# Tuning a minibinder against the mini-circle protein

The target is the mini-circle protein, or possibly one domain of it.

Target sequence: MTGIDDTPPAWDERTQLTTFLDYARETARAKCVGVSSENARKVLLPGSPLMTMSGVINHLRWVEYYWFQVIFLGEEDRAPMTEEDPDREMRIAVDFPLTQLLDEYAEQSARYRELVAGNDLDERAVGTIRNGLHVDLRWILLHLTEETARHNGHLDILREMLDGTTGW

The starting design is an 84-residue minibinder: GTEEFLDWAERFIEENIGDNDGALAREIKRLYRQARALVRQVKKFEAKGNEEMAKWFRERLAKALAKLRKLIAIFQRRKAARRS

This is the structural model for those sequences.
Amino acid sequence: MTGIDDTPPAWDERTQLTTFLDYARETARAKCVGVSSENARKVLLPGSPLMTMSGVINHLRWVEYYWFQVIFLGEEDRAPMTEEDPDREMRIAVDFPLTQLLDEYAEQSARYRELVAGNDLDERAVGTIRNGLHVDLRWILLHLTEETARHNGHLDILREMLDGTTGW
Amino acid sequence: GTEEFLDWAERFIEENIGDNDGALAREIKRLYRQARALVRQVKKFEAKGNEEMAKWFRERLAKALAKLRKLIAIFQRRKAARRS
């Protein structure tokens, strides 16, 4: 049980969007509590060998980097994913202690939380996605909430397979 | 300062690059847009009194400006070489 929930302290759009994303982020981290680095890097799904607990956490960390720094701020993309290895962030995740991956995700989340607080939801991204679209910050928050929640489902399954832990 | 340089860079891009879509030209335009966005972020966080975020953006701005200056200089040298 995390102690954070998705019920916002106020009902304005910004507070609801940021509360939902934070809840999704905390859920991901909470699924990893008590998991050793050795267990977090285990291949528990033979048909999906890159889908490890470490892989999912590192993926979430780099997906937020992409949307906030590359797309919203227009920075050069320095993420490990490439056209030749589009899942490289998941592959290399097993080379790091789980605690490091979790700490990097939390530190980065805190920085992006401040970035979001300092910008209007209607602010358009400097960078583009396909078809030259400049998405706005509101869309980025919605997209990240959806993606993080989807991967929380993966973490739920992986954690239960690892040691029978359910819920949260 | 920085905004004066970016005002100059805008005119430089308009007068010397225009619709050029070569790799160097595209990267100069991207860095220009990034630098403008970073200036806005620095101003926003300075106004809010958030020095940690303002510093974080100032460091990124400095890197973008340095690279932009370097690429503009390369572009100018290539243009001058073609005229000789």

The site on the target combines helical residues (Q69, F72, L73, R111, E114, L115, A117, G118) with loop residues (G74, E75, E76, R78, N119, E123, V126). The binder faces it with its second and third helices. Every mutation is made in the binder, and each mutant is compared with the incumbent, the best design so far. All structures and outcomes here come from a structural model, so they are plausible but untested.

## R33F, R40Y and F45N

What do R33F, R40Y and F45N do together? Predicted binding is weaker. The binder's F45 lies against target E114, L115 and G118, a patch that the small, polar asparagine does not hold. Binder K44 also trades its bonds to target N119 and E123 for one to the G118 backbone. Positions 33 and 40 only graze the target before and after, so the lost ring is the likeliest cause.

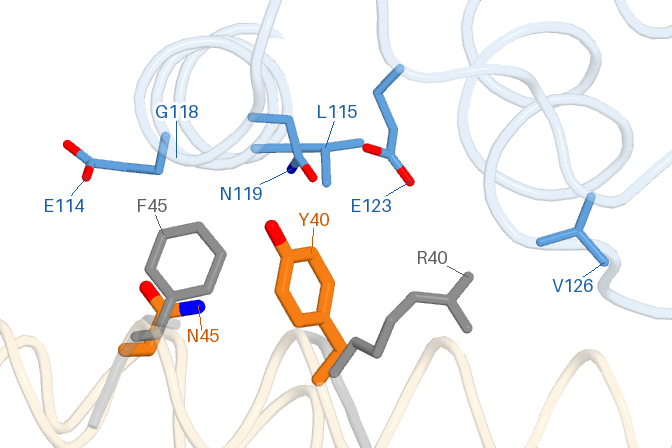
F45N and R40Y near target E114, L115, G118, N119, E123 and V126, with old side chains gray, new ones orange and target residues blue. Each close-up shows one of several predicted models, with close polar atoms joined by dashes; the text counts only contacts that most of the models share.

## Q34H

How does Q34H fare? It strengthens predicted binding and becomes the incumbent. The glutamine rests against target G74 and E75. Histidine keeps those contacts, reaches target L73 and hydrogen-bonds to its backbone. A flat ring that can also donate a hydrogen bond seems well suited to this turn of the target's chain.

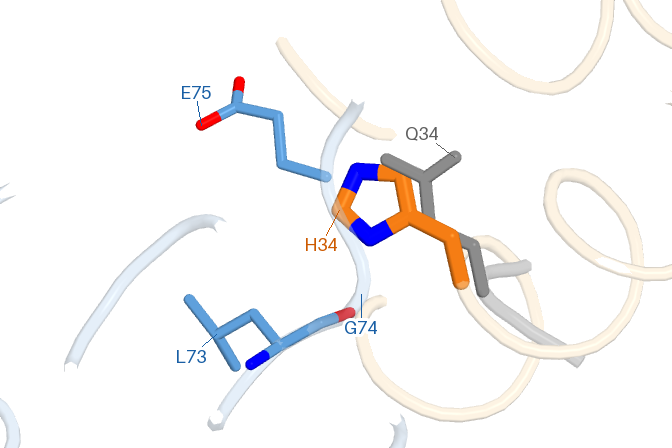
Q34H beside target L73, G74 and E75.

## K63E

Does reversing a charge with K63E matter? Predicted binding is about the same, and the incumbent stays. Neither lysine nor glutamate makes a lasting contact with the target here.

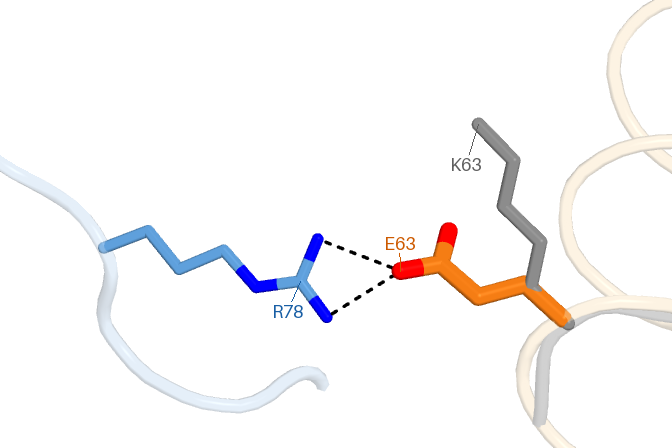
K63E with target R78.

## R30Q, H34N and F45L

What comes of combining R30Q, H34N and F45L? The mutant is predicted to bind more weakly. Binder Q30 and N34 preserve the hydrogen bonds to the target backbone, but give up side-chain contact with target E76 and L73, respectively. Leucine at 45 loses the phenylalanine's hold on target E114 and G118. All three side chains shrink, and any of them could be responsible.

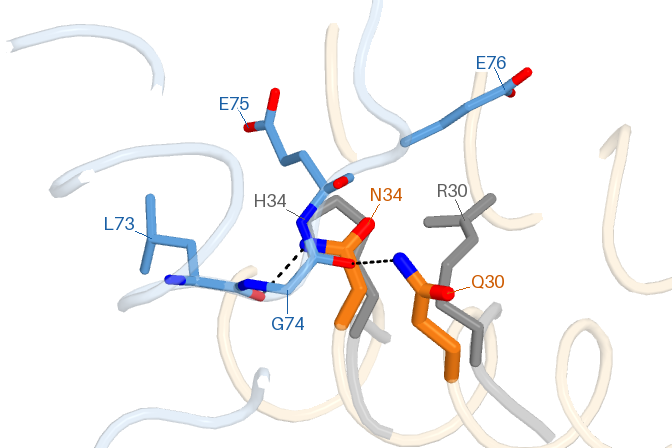
H34N and R30Q beside target L73, G74, E75 and E76.

## K44R, F57H and R60E

And K44R with F57H and R60E? Predicted binding is much weaker. Binder R44 keeps the hydrogen bond to target N119 and adds a salt bridge to E123. However, H57 only skims target L73 and L115, where phenylalanine sat snugly, and R60E replaces a salt bridge to target E75 with two neighboring negative charges. Repulsion is a plausible cause, though these mutations are not separated.

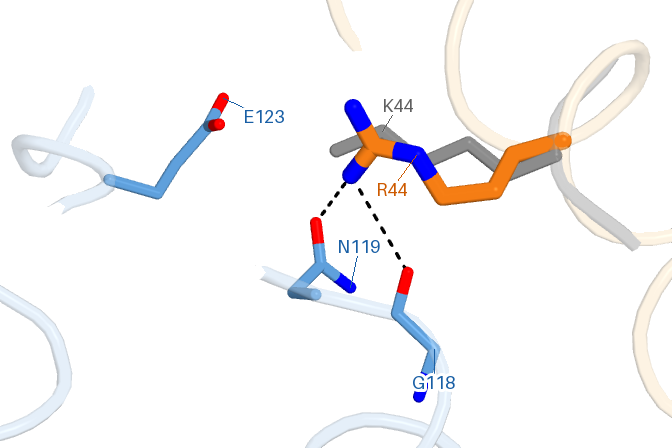
K44R with target G118, N119 and E123.

## E27D, R33G and K48Q

Where do E27D, R33G and K48Q lead? To weaker predicted binding. Shortening binder E27 removes an awkward approach to the similarly charged target E76, but Q48 loses most of the lysine's contact with target G118. Position 33 still just brushes target V126, although glycine's flexibility may destabilize the binder's helix.

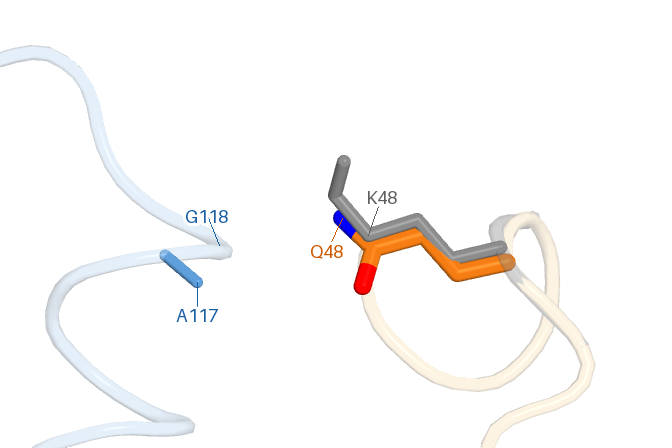
K48Q beside target A117 and G118.

## E27D, R30K and A37D

What if E27D comes with R30K and A37D? The model again predicts weaker binding. Binder D27 stays clear of the target, while K30 loses the arginine's hydrogen bond to the target G74 backbone and its contact with E76. Aspartate at 37 meets target V126 more fully than alanine does, but brings a negative charge near target E123. Either the lost contacts or the repulsion could explain the result.

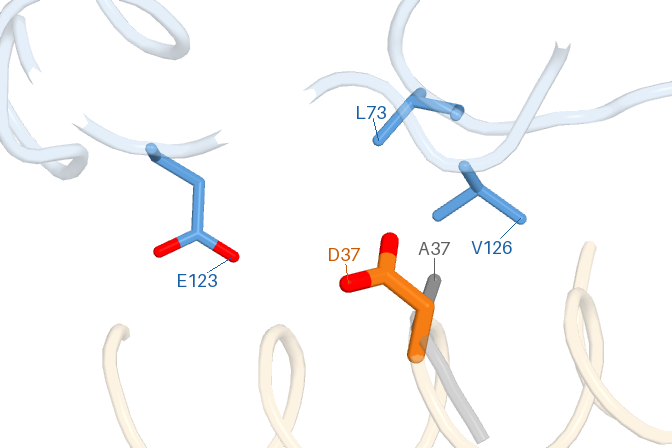
A37D with target L73, E123 and V126.

## R33K

Does R33K alone make a difference? Predicted binding is essentially unchanged, so the incumbent stands. Both side chains are long and positive, and both make only glancing contact with target V126.

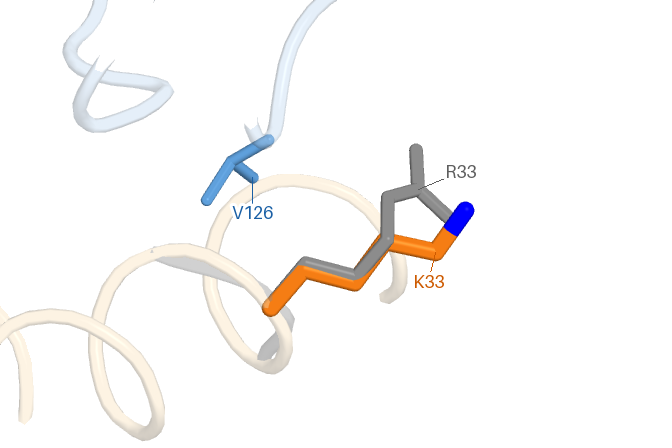
R33K near target V126.

## F57L and K63E

What happens when F57L accompanies K63E? Predicted binding is stronger, and both mutations are carried forward. Leucine gives up the phenylalanine's contacts with target L73 and L115, while binder E63 now forms a salt bridge with target R78. K63E alone made neither that bridge nor a difference, so F57L appears to matter, alone or in partnership. Perhaps the smaller side chain lets the helix settle into a position where the charges can pair.

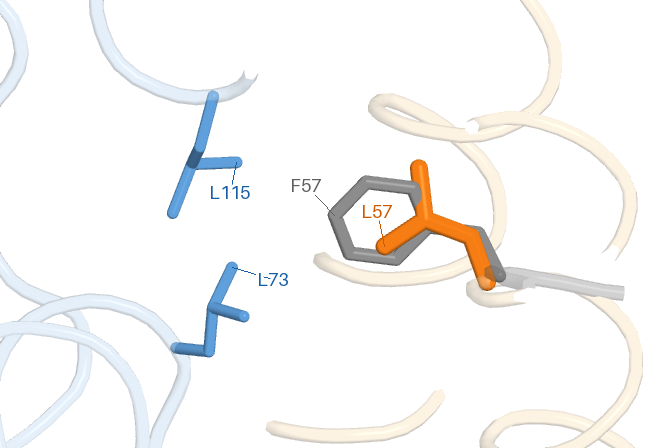
F57L with target L73 and L115.

## L31A, A73P and Q76R

How do the binder mutations L31A, A73P and Q76R play out? They give stronger predicted binding, and all three join the incumbent. None of these positions has a persistent target contact before or after. Elsewhere, binder R30 loses its hydrogen bond to target G74, R60 loses its salt bridge to target E75, and E63 moves near that same acidic residue. The contacts do not explain the gain.

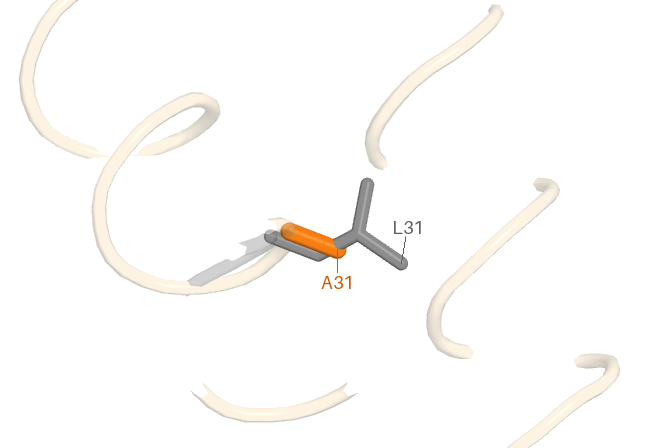
L31A, with no target residue close enough to be drawn.

## H34E

What is the effect of H34E? Binding is predicted to weaken. Glutamate still lies against target G74 and E75, but loses both the contact with L73 and the hydrogen bond to its backbone. That fits the chemistry, since a carboxylate cannot donate such a bond, and it also places a negative charge beside target E75. The salt bridge from binder E63 to target R78 disappears too.

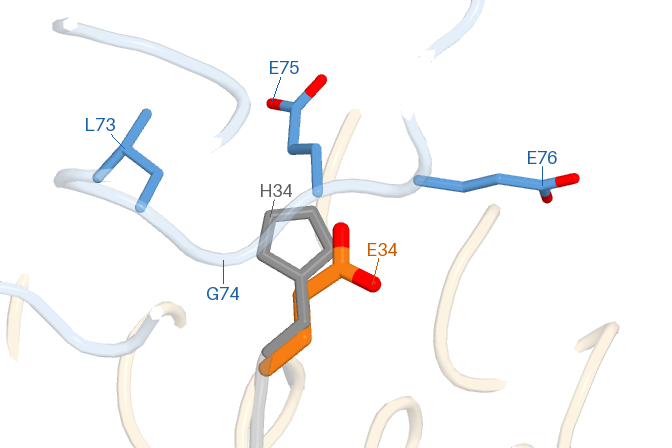
H34E beside target L73, G74, E75 and E76.

## A25G

Does A25G shift anything? Predicted binding holds level, and the mutation is not kept. Neither alanine nor glycine engages the target from this spot in the binder's second helix.

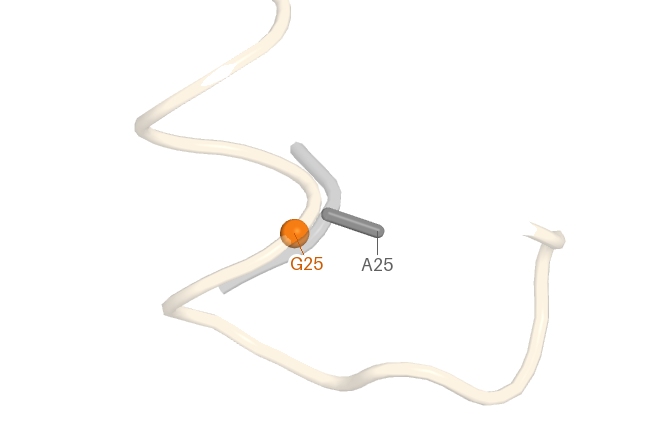
A25G, with no target residue close enough to be drawn.

## F45L and K67I

What about F45L with K67I? Predicted binding becomes far weaker. Leucine again fails to cover target E114, L115 and G118, and binder K48 slips off G118. Isoleucine cannot replace the lysine's salt bridge to target E76. Every mutant lacking F45 has fared worse, which points to the ring, though it is never changed alone.

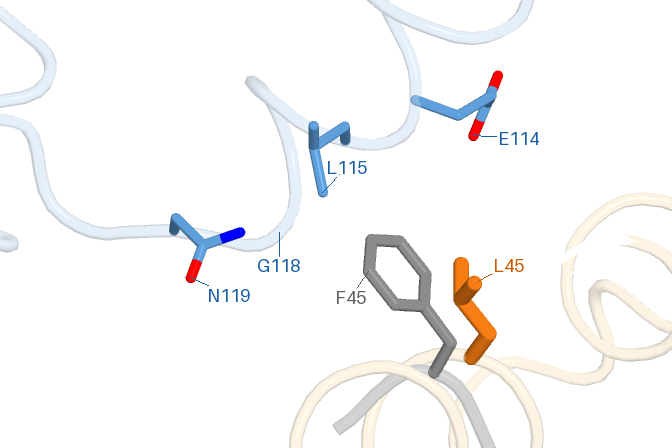
F45L with target E114, L115, G118 and N119.

## R60V

How does the design respond to R60V? With weaker predicted binding. In this incumbent, binder R60 only grazes target Q69 and E75, and valine still grazes E75, so the contacts explain little. Arginine may offer longer-range attraction to the acidic loop, and the branched valine is also less favorable in a helix.

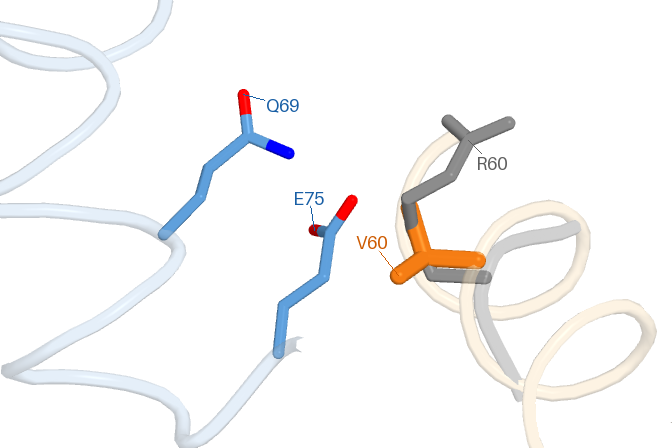
R60V near target Q69 and E75.

## M53A

What follows from M53A? This single mutation weakens predicted binding. The binder's methionine stretches across target R111, E114 and L115, whereas alanine just reaches E114. A long, nonpolar side chain probably helps by covering the leucine and the hydrocarbon stems of the two charged residues.

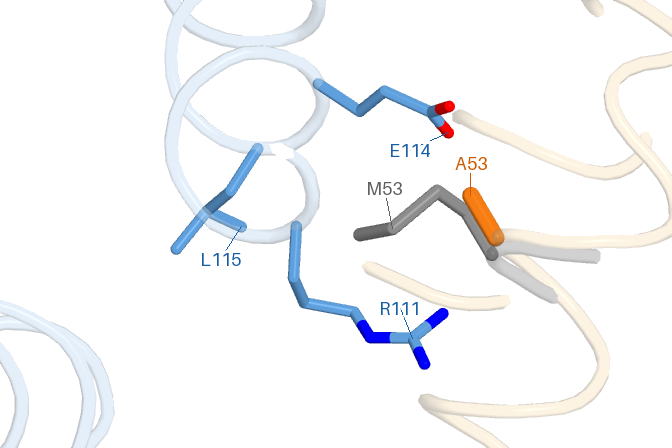
M53A beside target R111, E114 and L115.

## K67Q

What does K67Q do on its own? Predicted binding hardly moves, and the incumbent remains. The salt bridge to target E76 fades to a faint contact, while binder R30 regains its hydrogen bond to target G74 and leans against E75. The bridge therefore seems dispensable, or compensated, which adds to the suspicion that F45L drove the earlier loss with K67I.

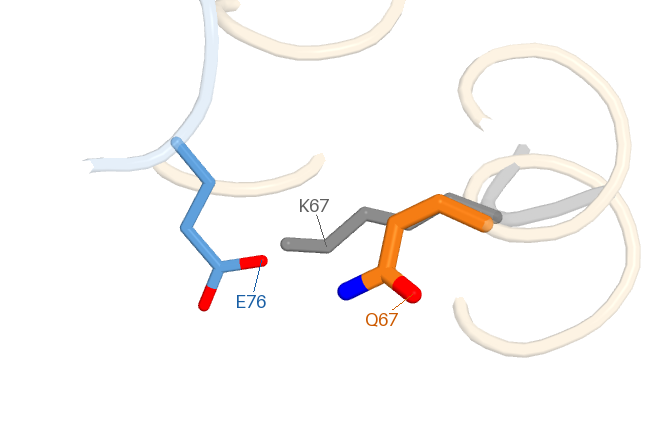
K67Q near target E76.

## K48Y

Does K48Y change the picture? Predicted binding is much as before, so lysine stays. Tyrosine keeps the contact with target G118 and adds a hydrogen bond to its backbone. That bond may simply replace one with water, for little net gain.

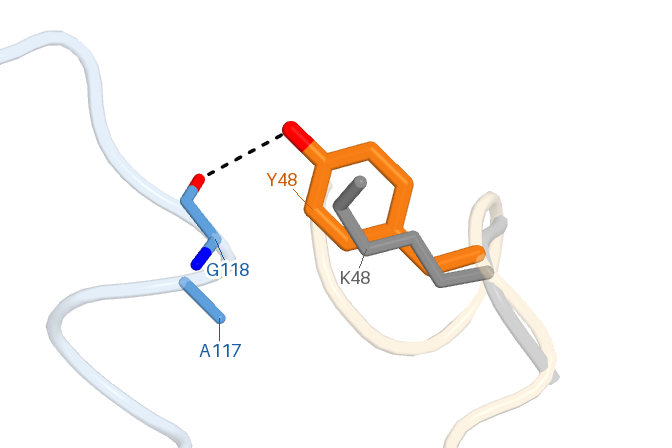
K48Y beside target A117 and G118.

## The resulting design

The best design carries L31A, Q34H, F57L, K63E, A73P and Q76R. Its predicted binding is far stronger than the starting design's, and the interface is modelled with confidence.

Final sequence: GTEEFLDWAERFIEENIGDNDGALAREIKRAYRHARALVRQVKKFEAKGNEEMAKWLRERLAEALAKLRKLIPIFRRRKAARRS

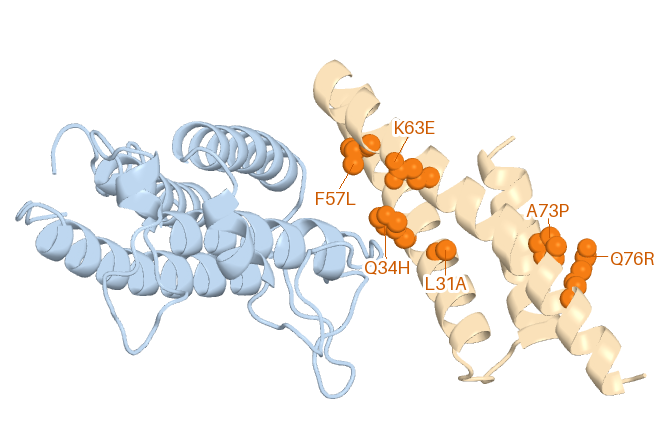
The final complex, with the target pale blue, the binder pale orange and side chains that differ from the start shown as orange spheres.

## What this target wants from a binder

The predictions favor large nonpolar side chains over the target helix that carries R111, E114, L115 and G118. At binder position 53 that means methionine rather than alanine, and at 45 probably an aromatic ring rather than leucine or asparagine. At binder position 34 they favor histidine, which both lies against target L73 and hydrogen-bonds to its backbone. Binder W56, Q41, K44 and N50 complete this part of the interface, with W56 against target Q69, L73 and R111, Q41 and K44 bonding to N119, and N50 to E114.

Near the target's acidic loop, the predictions favor keeping arginine at binder position 60 and, less certainly, at 30. Leucine at 57 does well together with glutamate at 63, which reaches target R78. Binder A31, P73 and R76 are favored as a group, for reasons the contacts do not reveal. There is some latitude at binder positions 25 (glycine), 33 (lysine), 48 (tyrosine) and 67 (glutamine).

The main things to avoid are shrinking binder residues 45 or 53 and placing acids at 34, 37 or 60, beside target E75 or E123. Of these, only the changes at 53 and 34 are tested alone.